Student: The target is a DUF433 domain-containing protein from a Verrucomicrobiota bacterium, with this sequence: MQVVEPITHIRRDERGVAWIDDSNTKVIEVAMDHVAYGWNAQEIHAAHPHLSLGAIHAALSYYHDHKVQLDEQMERQLENYRKLRAEAPGQLKRESLEKRLGAK

The starting minibinder is: GREGFEELSRLAERLQGVSPRDLDDNDAIWLAIFFEDQAAELSAEEREELERAFAEALGFSSADEFRRALESARFPDAPRRR

This is the structural model for those sequences.
């Protein structure tokens, strides 16, 4: 009999977002470092010294197991940024951000 | 400008105690754009001071971690070309 050992370090919240341990770092942030900069785990660790190498490797493993979904999410985030950036010169208001954040 | 510094300082105060885990992707994108717009004319020292204030307000362990979270919200254009 074989027992599947779950990957530790990766925590999904109720929205489905994958977080690393109890940190404020998402898996997708580590994935972006890997994809955008070509960084390996040690290079990522230098940029995120609060994460263990084990946690970083778990995040990279999670990324590759969910690559299609996370790559699509990266593309959507980039498109959303570009769209809002194009609309936003002189248009963003602190009050709008405060209202959205204050609703929590 | 000094106006941008004051706007960002006020936002950092308002965010005190807000968890990054409560920010959705659209919140992070708006914050990244607002920060870029307001910080455009600030010195490197002023920018770093604000990054520290936001990190403290949101509970990041360092200014560098806050800055990297903002960079992730806008995903860099160039390096993903492989």
């Amino acid at each position: 009999m074989q027992v599947v050992e779950p990957i530790t370090h990766i925590r999904r919240d109720e929205r489905g977002v994958a977080w690393i341990d109890d940190s404020n770092t998402k898996v997708i942030e580590v994935a972006m470092d890997h994809v955008a900069y070509g960084w390996n785990a040690q290079e990522i660790h230098a940029a995120h010294p609060h994460l263990s190498l084990g946690a970083i490797h778990a995040a990279l493993s999670y990324y590759h197991d969910h690559k299609v979904q996370l790559d699509e999410q990266m593309e959507r985030q980039l498109e959303n940024y570009r769209k809002l950036r194009a609309e936003a010169p002189g248009q963003l208001k602190r009050e709008s951000l405060e209202k959205r954040l204050g609703a929590k | 400008g000094r106006e941008g510094f004051e706007e960002l300082s006020r936002l950092a105060e308002r965010l005190q105690g807000v968890s990054p885990r409560d920010l959705d992707d659209n919140d992070a994108i708006w914050l990244a754009i607002f920060f870029e717009d307001q910080a455009a004319e600030l010195s490197a020292e002023e920018r770093e001071e604000l990054e520290r204030a936001f990190a403290e307000a949101l509970g990041f362990s360092s200014a560098d971690e806050f800055r990297r979270a903002l960079e992730s919200a806008r995903f860099p254009d160039a390096p993903r070309r492989r």

Where do they meet?

Tutor: The binder's first two helices lie against a helical stretch of the target, from Asn80 to Leu101. Binder loops and the fourth helix reach other patches, around the target's Trp19, Met32 and His50. All structures and binding effects here are predicted by computation, not measured.

Student: What does glutamine do in place of the binder's Ile33?

Tutor: It is predicted to weaken binding greatly. Ile33, on the second helix, rests against the target's Tyr81, Leu84, Arg85 and Leu92; glutamine keeps only Leu92. A polar amide probably suits this largely hydrophobic surface poorly.

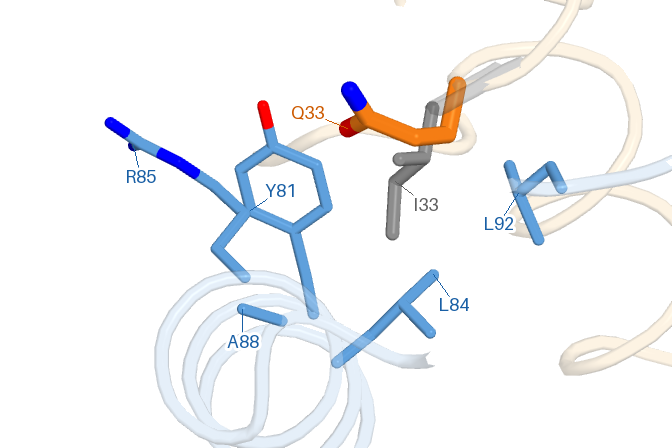
Glutamine in place of Ile33 near the target's Tyr81, Leu84, Arg85 and Leu92, with the old side chain gray, the new one orange and target residues blue. These views use one predicted model apiece and draw its polar contacts as dashes; the text follows the consensus of the predictions, so the two can differ.

Student: And glutamine in place of Asp24, in the loop before that helix?

Tutor: Predicted binding is essentially unchanged. The salt bridge to the target's Arg100 disappears, and glutamine only grazes its Arg15, so that bridge seems dispensable.

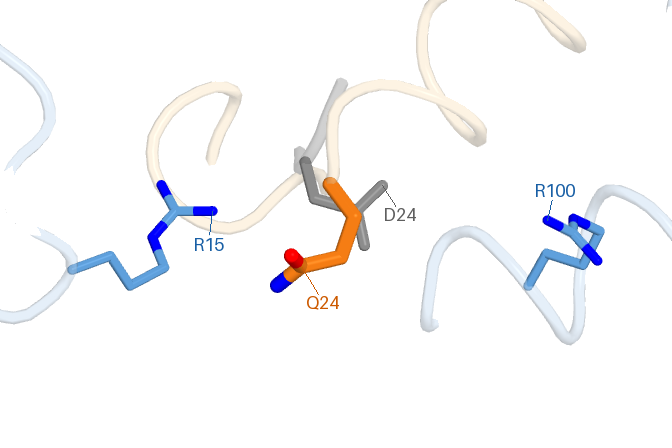
Glutamine in place of Asp24, with the target's Arg15 and Arg100.

Student: In the same loop, what about phenylalanine in place of Arg21?

Tutor: This variant is predicted to bind much more weakly. Phenylalanine preserves the packing against the target's Trp19 and the backbone hydrogen bond to its Arg15. It cannot, however, reproduce arginine's hydrogen bonds to the target backbone at Asp21 and Ser23, which likely anchor the loop.

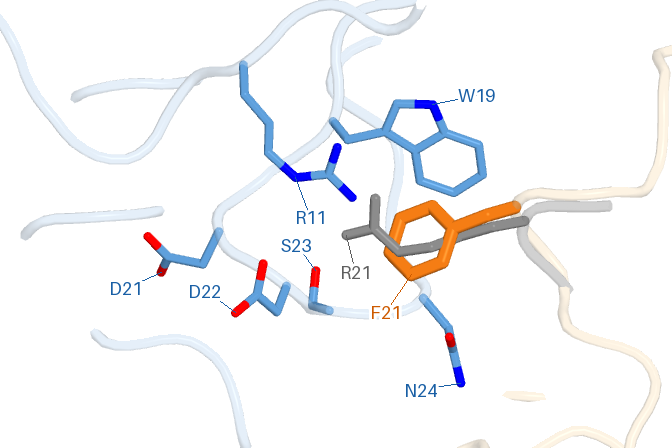
Phenylalanine in place of Arg21, with the target's Trp19, Asp21 and Ser23.

Student: Suppose lysine goes in place of Glu36, on the second helix.

Tutor: That is predicted to weaken binding. Glutamate's hydrogen bond to the target's Tyr81 is lost, and a positive charge arrives beside the target's Arg85. Both may contribute.

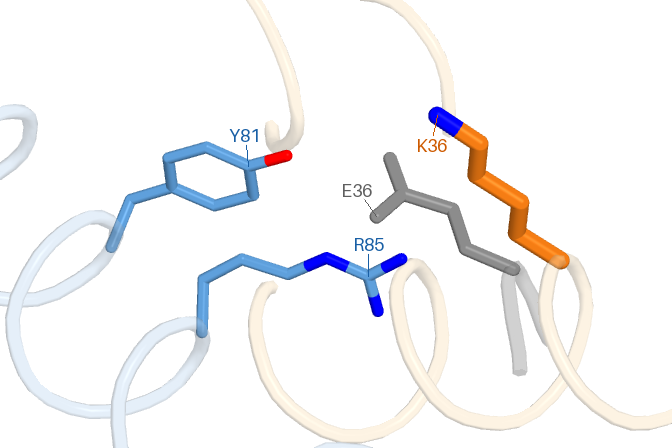
Lysine in place of Glu36, with the target's Tyr81 and Arg85.

Student: How does asparagine fare in place of Arg21?

Tutor: The design is predicted to bind far more weakly. Asparagine still touches the target's Trp19, but the hydrogen bonds to Arg15, Asp21 and Ser23 are gone. Taken with phenylalanine, this suggests the position needs arginine's reach and hydrogen-bond donors together.

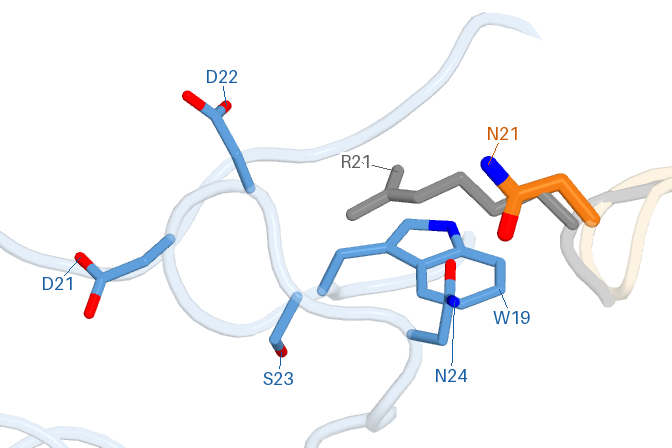
Asparagine in place of Arg21, with the target's Trp19, Asp21 and Ser23.

Student: What comes of isoleucine in place of Leu23, also in that loop?

Tutor: It is predicted to strengthen binding, and this design becomes the parent sequence. Leucine only skims the target's Arg15, Leu101 and Lys104, whereas isoleucine settles against Leu101, perhaps because its branching fits better. The binder's Arg14 also gains a salt bridge to the target's Glu98, but that appears in unsuccessful variants too.

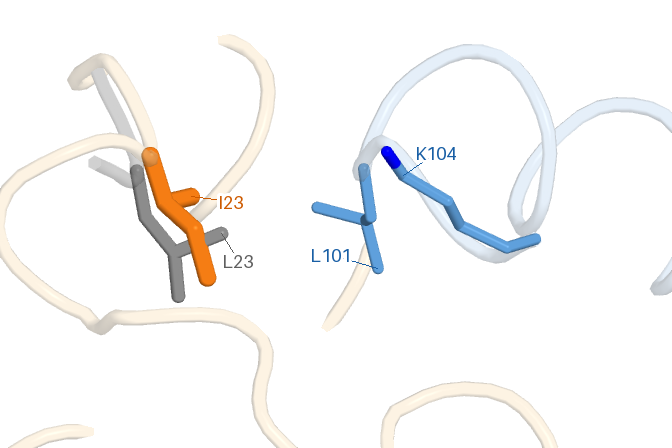
Isoleucine in place of Leu23, with the target's Leu101 and Lys104.

Student: Near the binder's tail, what about leucine in place of Pro79?

Tutor: Predicted binding stays about level. Proline has no lasting contact, and leucine reaches the target's Ala36, apparently too small an addition to matter.

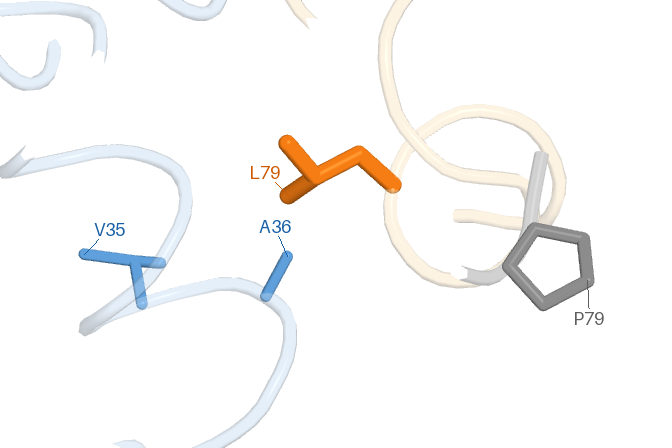
Leucine in place of Pro79 near the target's Val35 and Ala36, with the old binder superimposed on the new pose.

Student: On the first helix, what does alanine do in place of Arg14?

Tutor: Binding is predicted to hold steady. Alanine still touches the target's Glu98, while giving up the salt bridge to it and a hydrogen bond to the backbone of Lys104. Those polar links seem to add little.

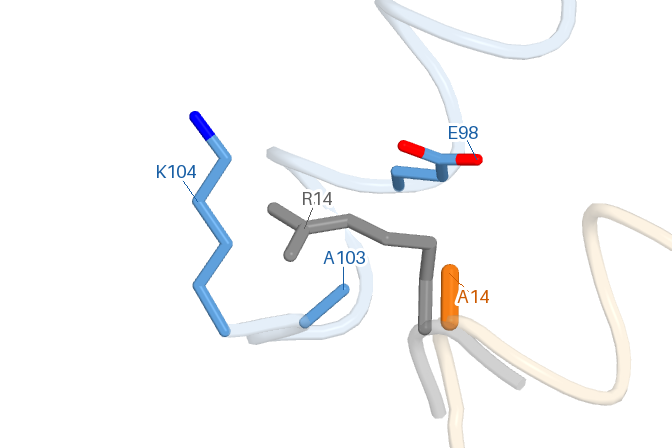
Alanine in place of Arg14, with the target's Glu98 and Lys104.

Student: And glycine in place of Phe75, just after the fourth helix?

Tutor: This design is predicted to bind more tightly and takes over as the parent sequence. The ring lies against the target's Met32, Ala36 and Met74, while glycine hardly makes contact. Meanwhile, the binder's Pro76 comes to rest on Met74, and its Glu36 on the target's Tyr81. Less bulk or a freer backbone may let the neighbours settle, though the contacts alone do not establish why.

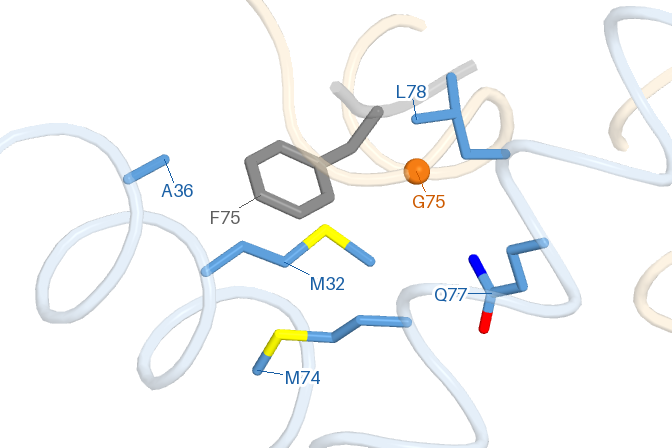
Glycine in place of Phe75, with the target's Met32, Ala36 and Met74.

Student: What follows from arginine in place of Leu15, on the first helix?

Tutor: It is predicted to weaken binding severely, and the variant has no reliable modelled pose, so its contacts are unknown. Leucine sits against the target's Leu101, where a long, charged side chain is plausibly hard to accommodate.

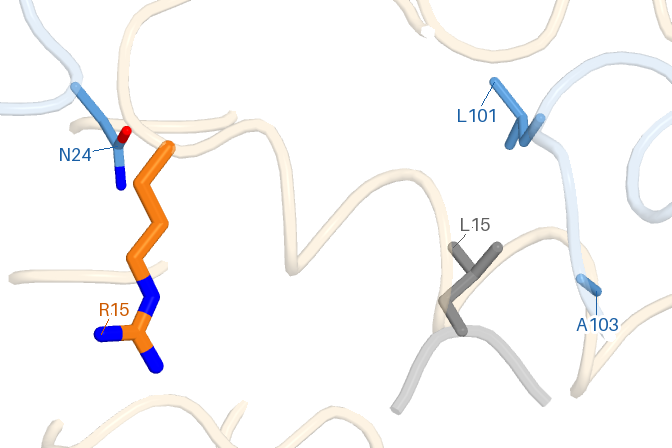
Arginine in place of Leu15 near the target's Asn24, Leu101 and Ala103, with the variant superimposed on the earlier design's pose.

Student: How about phenylalanine in place of Arg74, on the fourth helix?

Tutor: The variant is predicted to bind more weakly. Both side chains lie against the target's Tyr81, although the binder's Glu36 stops packing against that ring. The replacement may disturb their shared arrangement, but the contacts give no clear explanation.

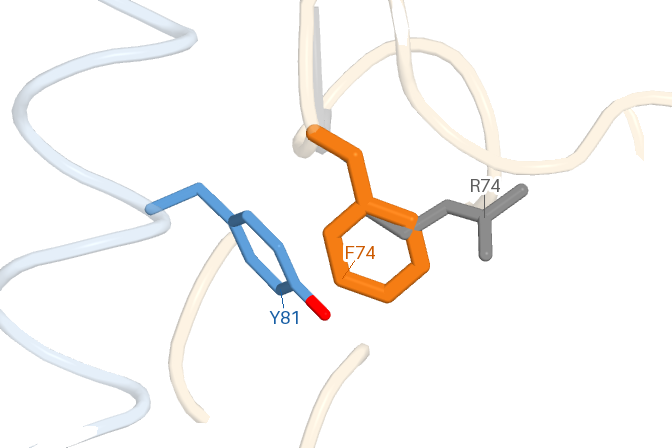
Phenylalanine in place of Arg74, with the target's Tyr81.

Student: What happens with lysine in place of Arg14?

Tutor: There is no appreciable change in predicted binding. Like alanine, lysine stays against the target's Glu98 without the salt bridge or the hydrogen bond to Lys104, again suggesting a tolerant position.

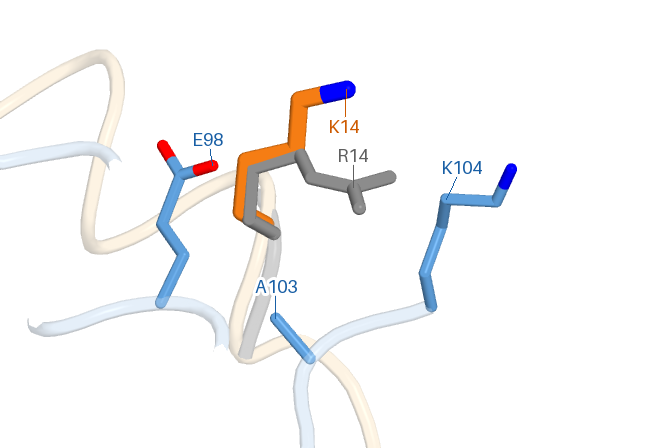
Lysine in place of Arg14, with the target's Glu98 and Lys104.

Student: And tyrosine in place of Leu11, a turn earlier?

Tutor: That is predicted to weaken binding sharply. Tyrosine keeps leucine's contacts with the target's Arg94 and Leu97 and adds Glu98. Yet the binder's Glu7 and Arg10 no longer pack against Arg94, nor its Leu31 against the target's Leu101. The larger ring probably pushes the surrounding interface out of position.

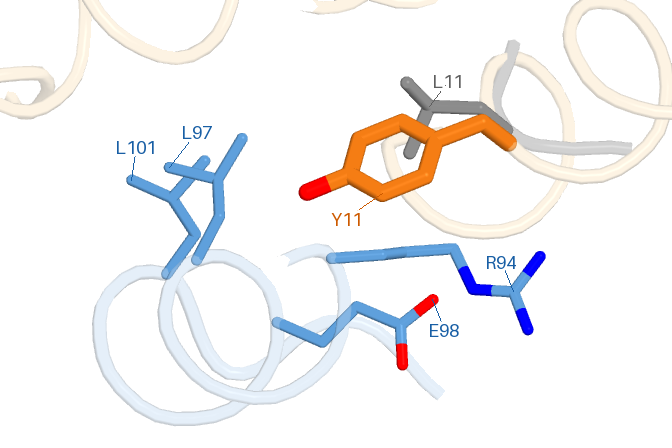
Tyrosine in place of Leu11, with the target's Arg94, Leu97, Glu98 and Leu101.

Student: Next door, what does glutamine do in place of Arg10?

Tutor: Predicted binding is much the same. Arginine puts a like charge beside the target's Arg94; glutamine keeps the packing and forms a hydrogen bond there. That looks like better chemistry, but any repulsion seems to cost little.

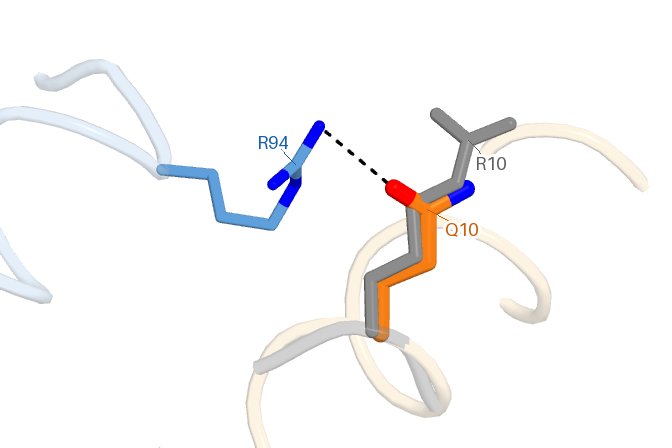
Glutamine in place of Arg10, with the target's Arg94.

Student: What about lysine in place of Ile29, on the second helix?

Tutor: The design is predicted to bind much more weakly. Lysine retains isoleucine's contacts with the target's Asn80, Tyr81 and Leu84, and reaches Gln77 too. But it brings charge onto a partly hydrophobic patch, and the binder's Asn26 loses its hydrogen bond to Asn80. Here the kind of side chain likely matters more than how much it touches.

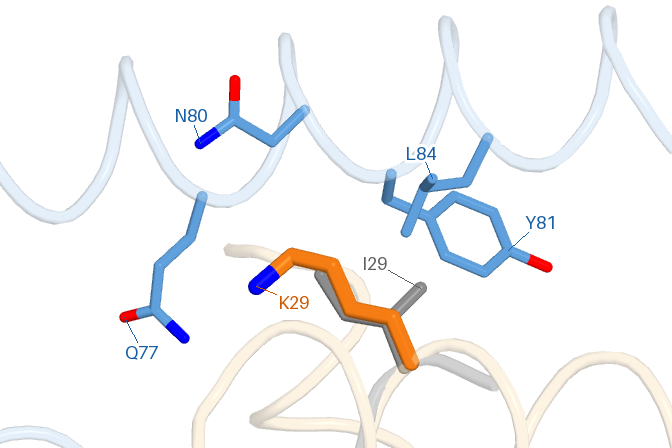
Lysine in place of Ile29, with the target's Gln77, Asn80, Tyr81 and Leu84.

Student: With Gly75 now present, how does leucine fare in place of Pro79?

Tutor: Again, predicted binding hardly moves. Proline just brushes the target's Tyr37, while leucine lies against Met32, Ala36 and Tyr37 and makes a backbone hydrogen bond to Tyr37. The binder's Arg80 loses its own contact with that tyrosine, possibly offsetting the gain.

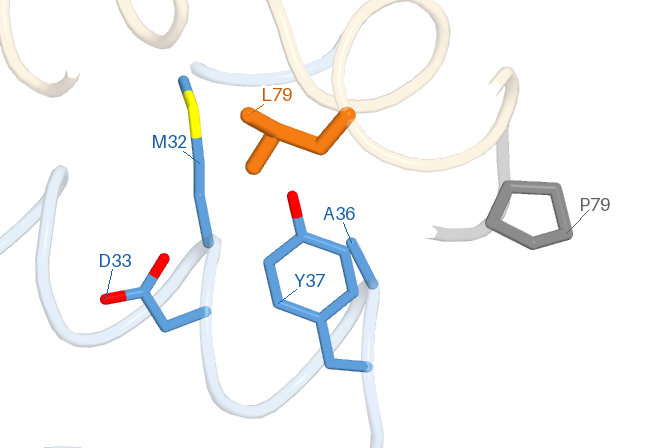
Leucine in place of Pro79 near the target's Met32, Ala36 and Tyr37, with the old binder superimposed on the new pose.

Student: And glutamine in place of Asn26, early in the second helix?

Tutor: This trial leaves predicted binding about where it is. The hydrogen bond to the target's Asn80 gives way to glancing contact with Leu84 and Arg100. Losing that bond is therefore unlikely to explain the Lys29 result by itself.

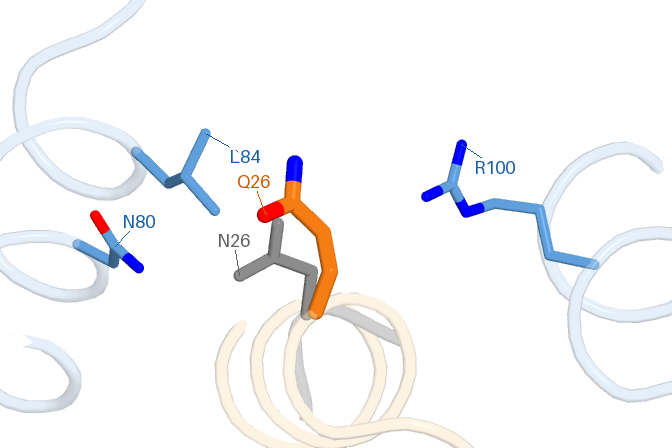
Glutamine in place of Asn26, with the target's Asn80, Leu84 and Arg100.

Student: What does isoleucine do in place of Pro20, in the loop after the first helix?

Tutor: Binding is predicted to remain similar. Either residue rests against the target's Asn24, and a new hydrogen bond from the binder's Arg21 to Asn24 brings no evident benefit.

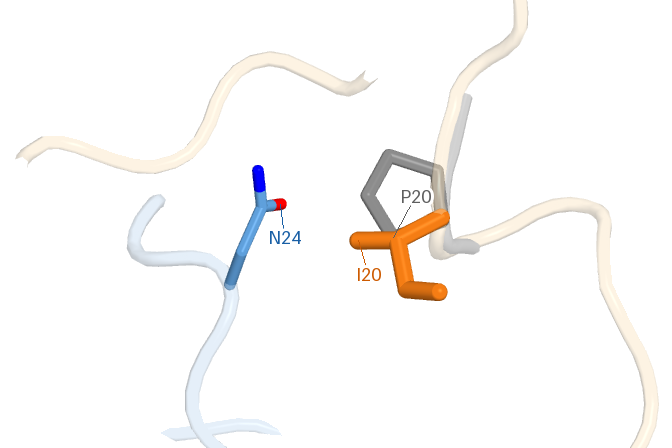
Isoleucine in place of Pro20, with the target's Asn24.

Student: Which design comes out best overall?

Tutor: The one carrying isoleucine in place of Leu23 and glycine in place of Phe75. It has a confidently modelled interface and is predicted to bind far more tightly than the start. Its sequence is: GREGFEELSRLAERLQGVSPRDIDDNDAIWLAIFFEDQAAELSAEEREELERAFAEALGFSSADEFRRALESARGPDAPRRR

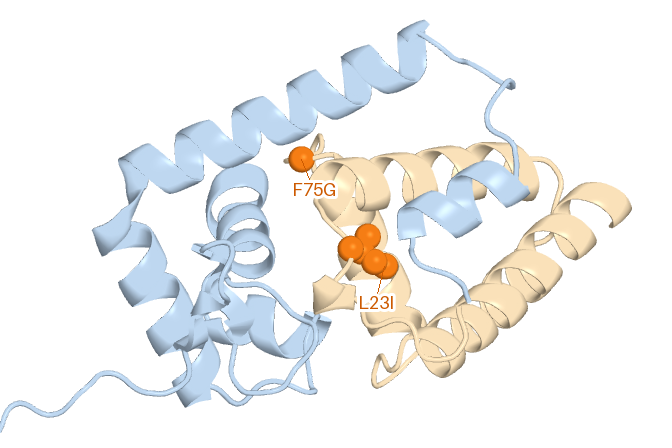
The final complex, with the target pale blue, the binder pale orange and the replacements at positions 23 and 75 as orange spheres.

Student: So what does this target want from a binder?

Tutor: The predictions favor aliphatic side chains along its helical face: binder Leu11 against Arg94 and Leu97, Leu15 and Ile23 against Leu101, and Ile29 and Ile33 against Tyr81 and Leu84. The binder's Trp30 and Phe34 also lie on this face, though no trial tests them.

They also favor binder Arg21 for hydrogen bonding to the target's backbone, Glu36 near the target's Tyr81 and Arg85, arginine over phenylalanine at 74, and glycine over phenylalanine at 75. Binder positions 10, 14, 20, 24, 26 and 79 tolerate the replacements tried, so contacts gained or lost there seem to matter little. The things to avoid are charged or polar side chains in the hydrophobic patch, a bulky ring at 11, a positive charge at 36, and giving up arginine at 21.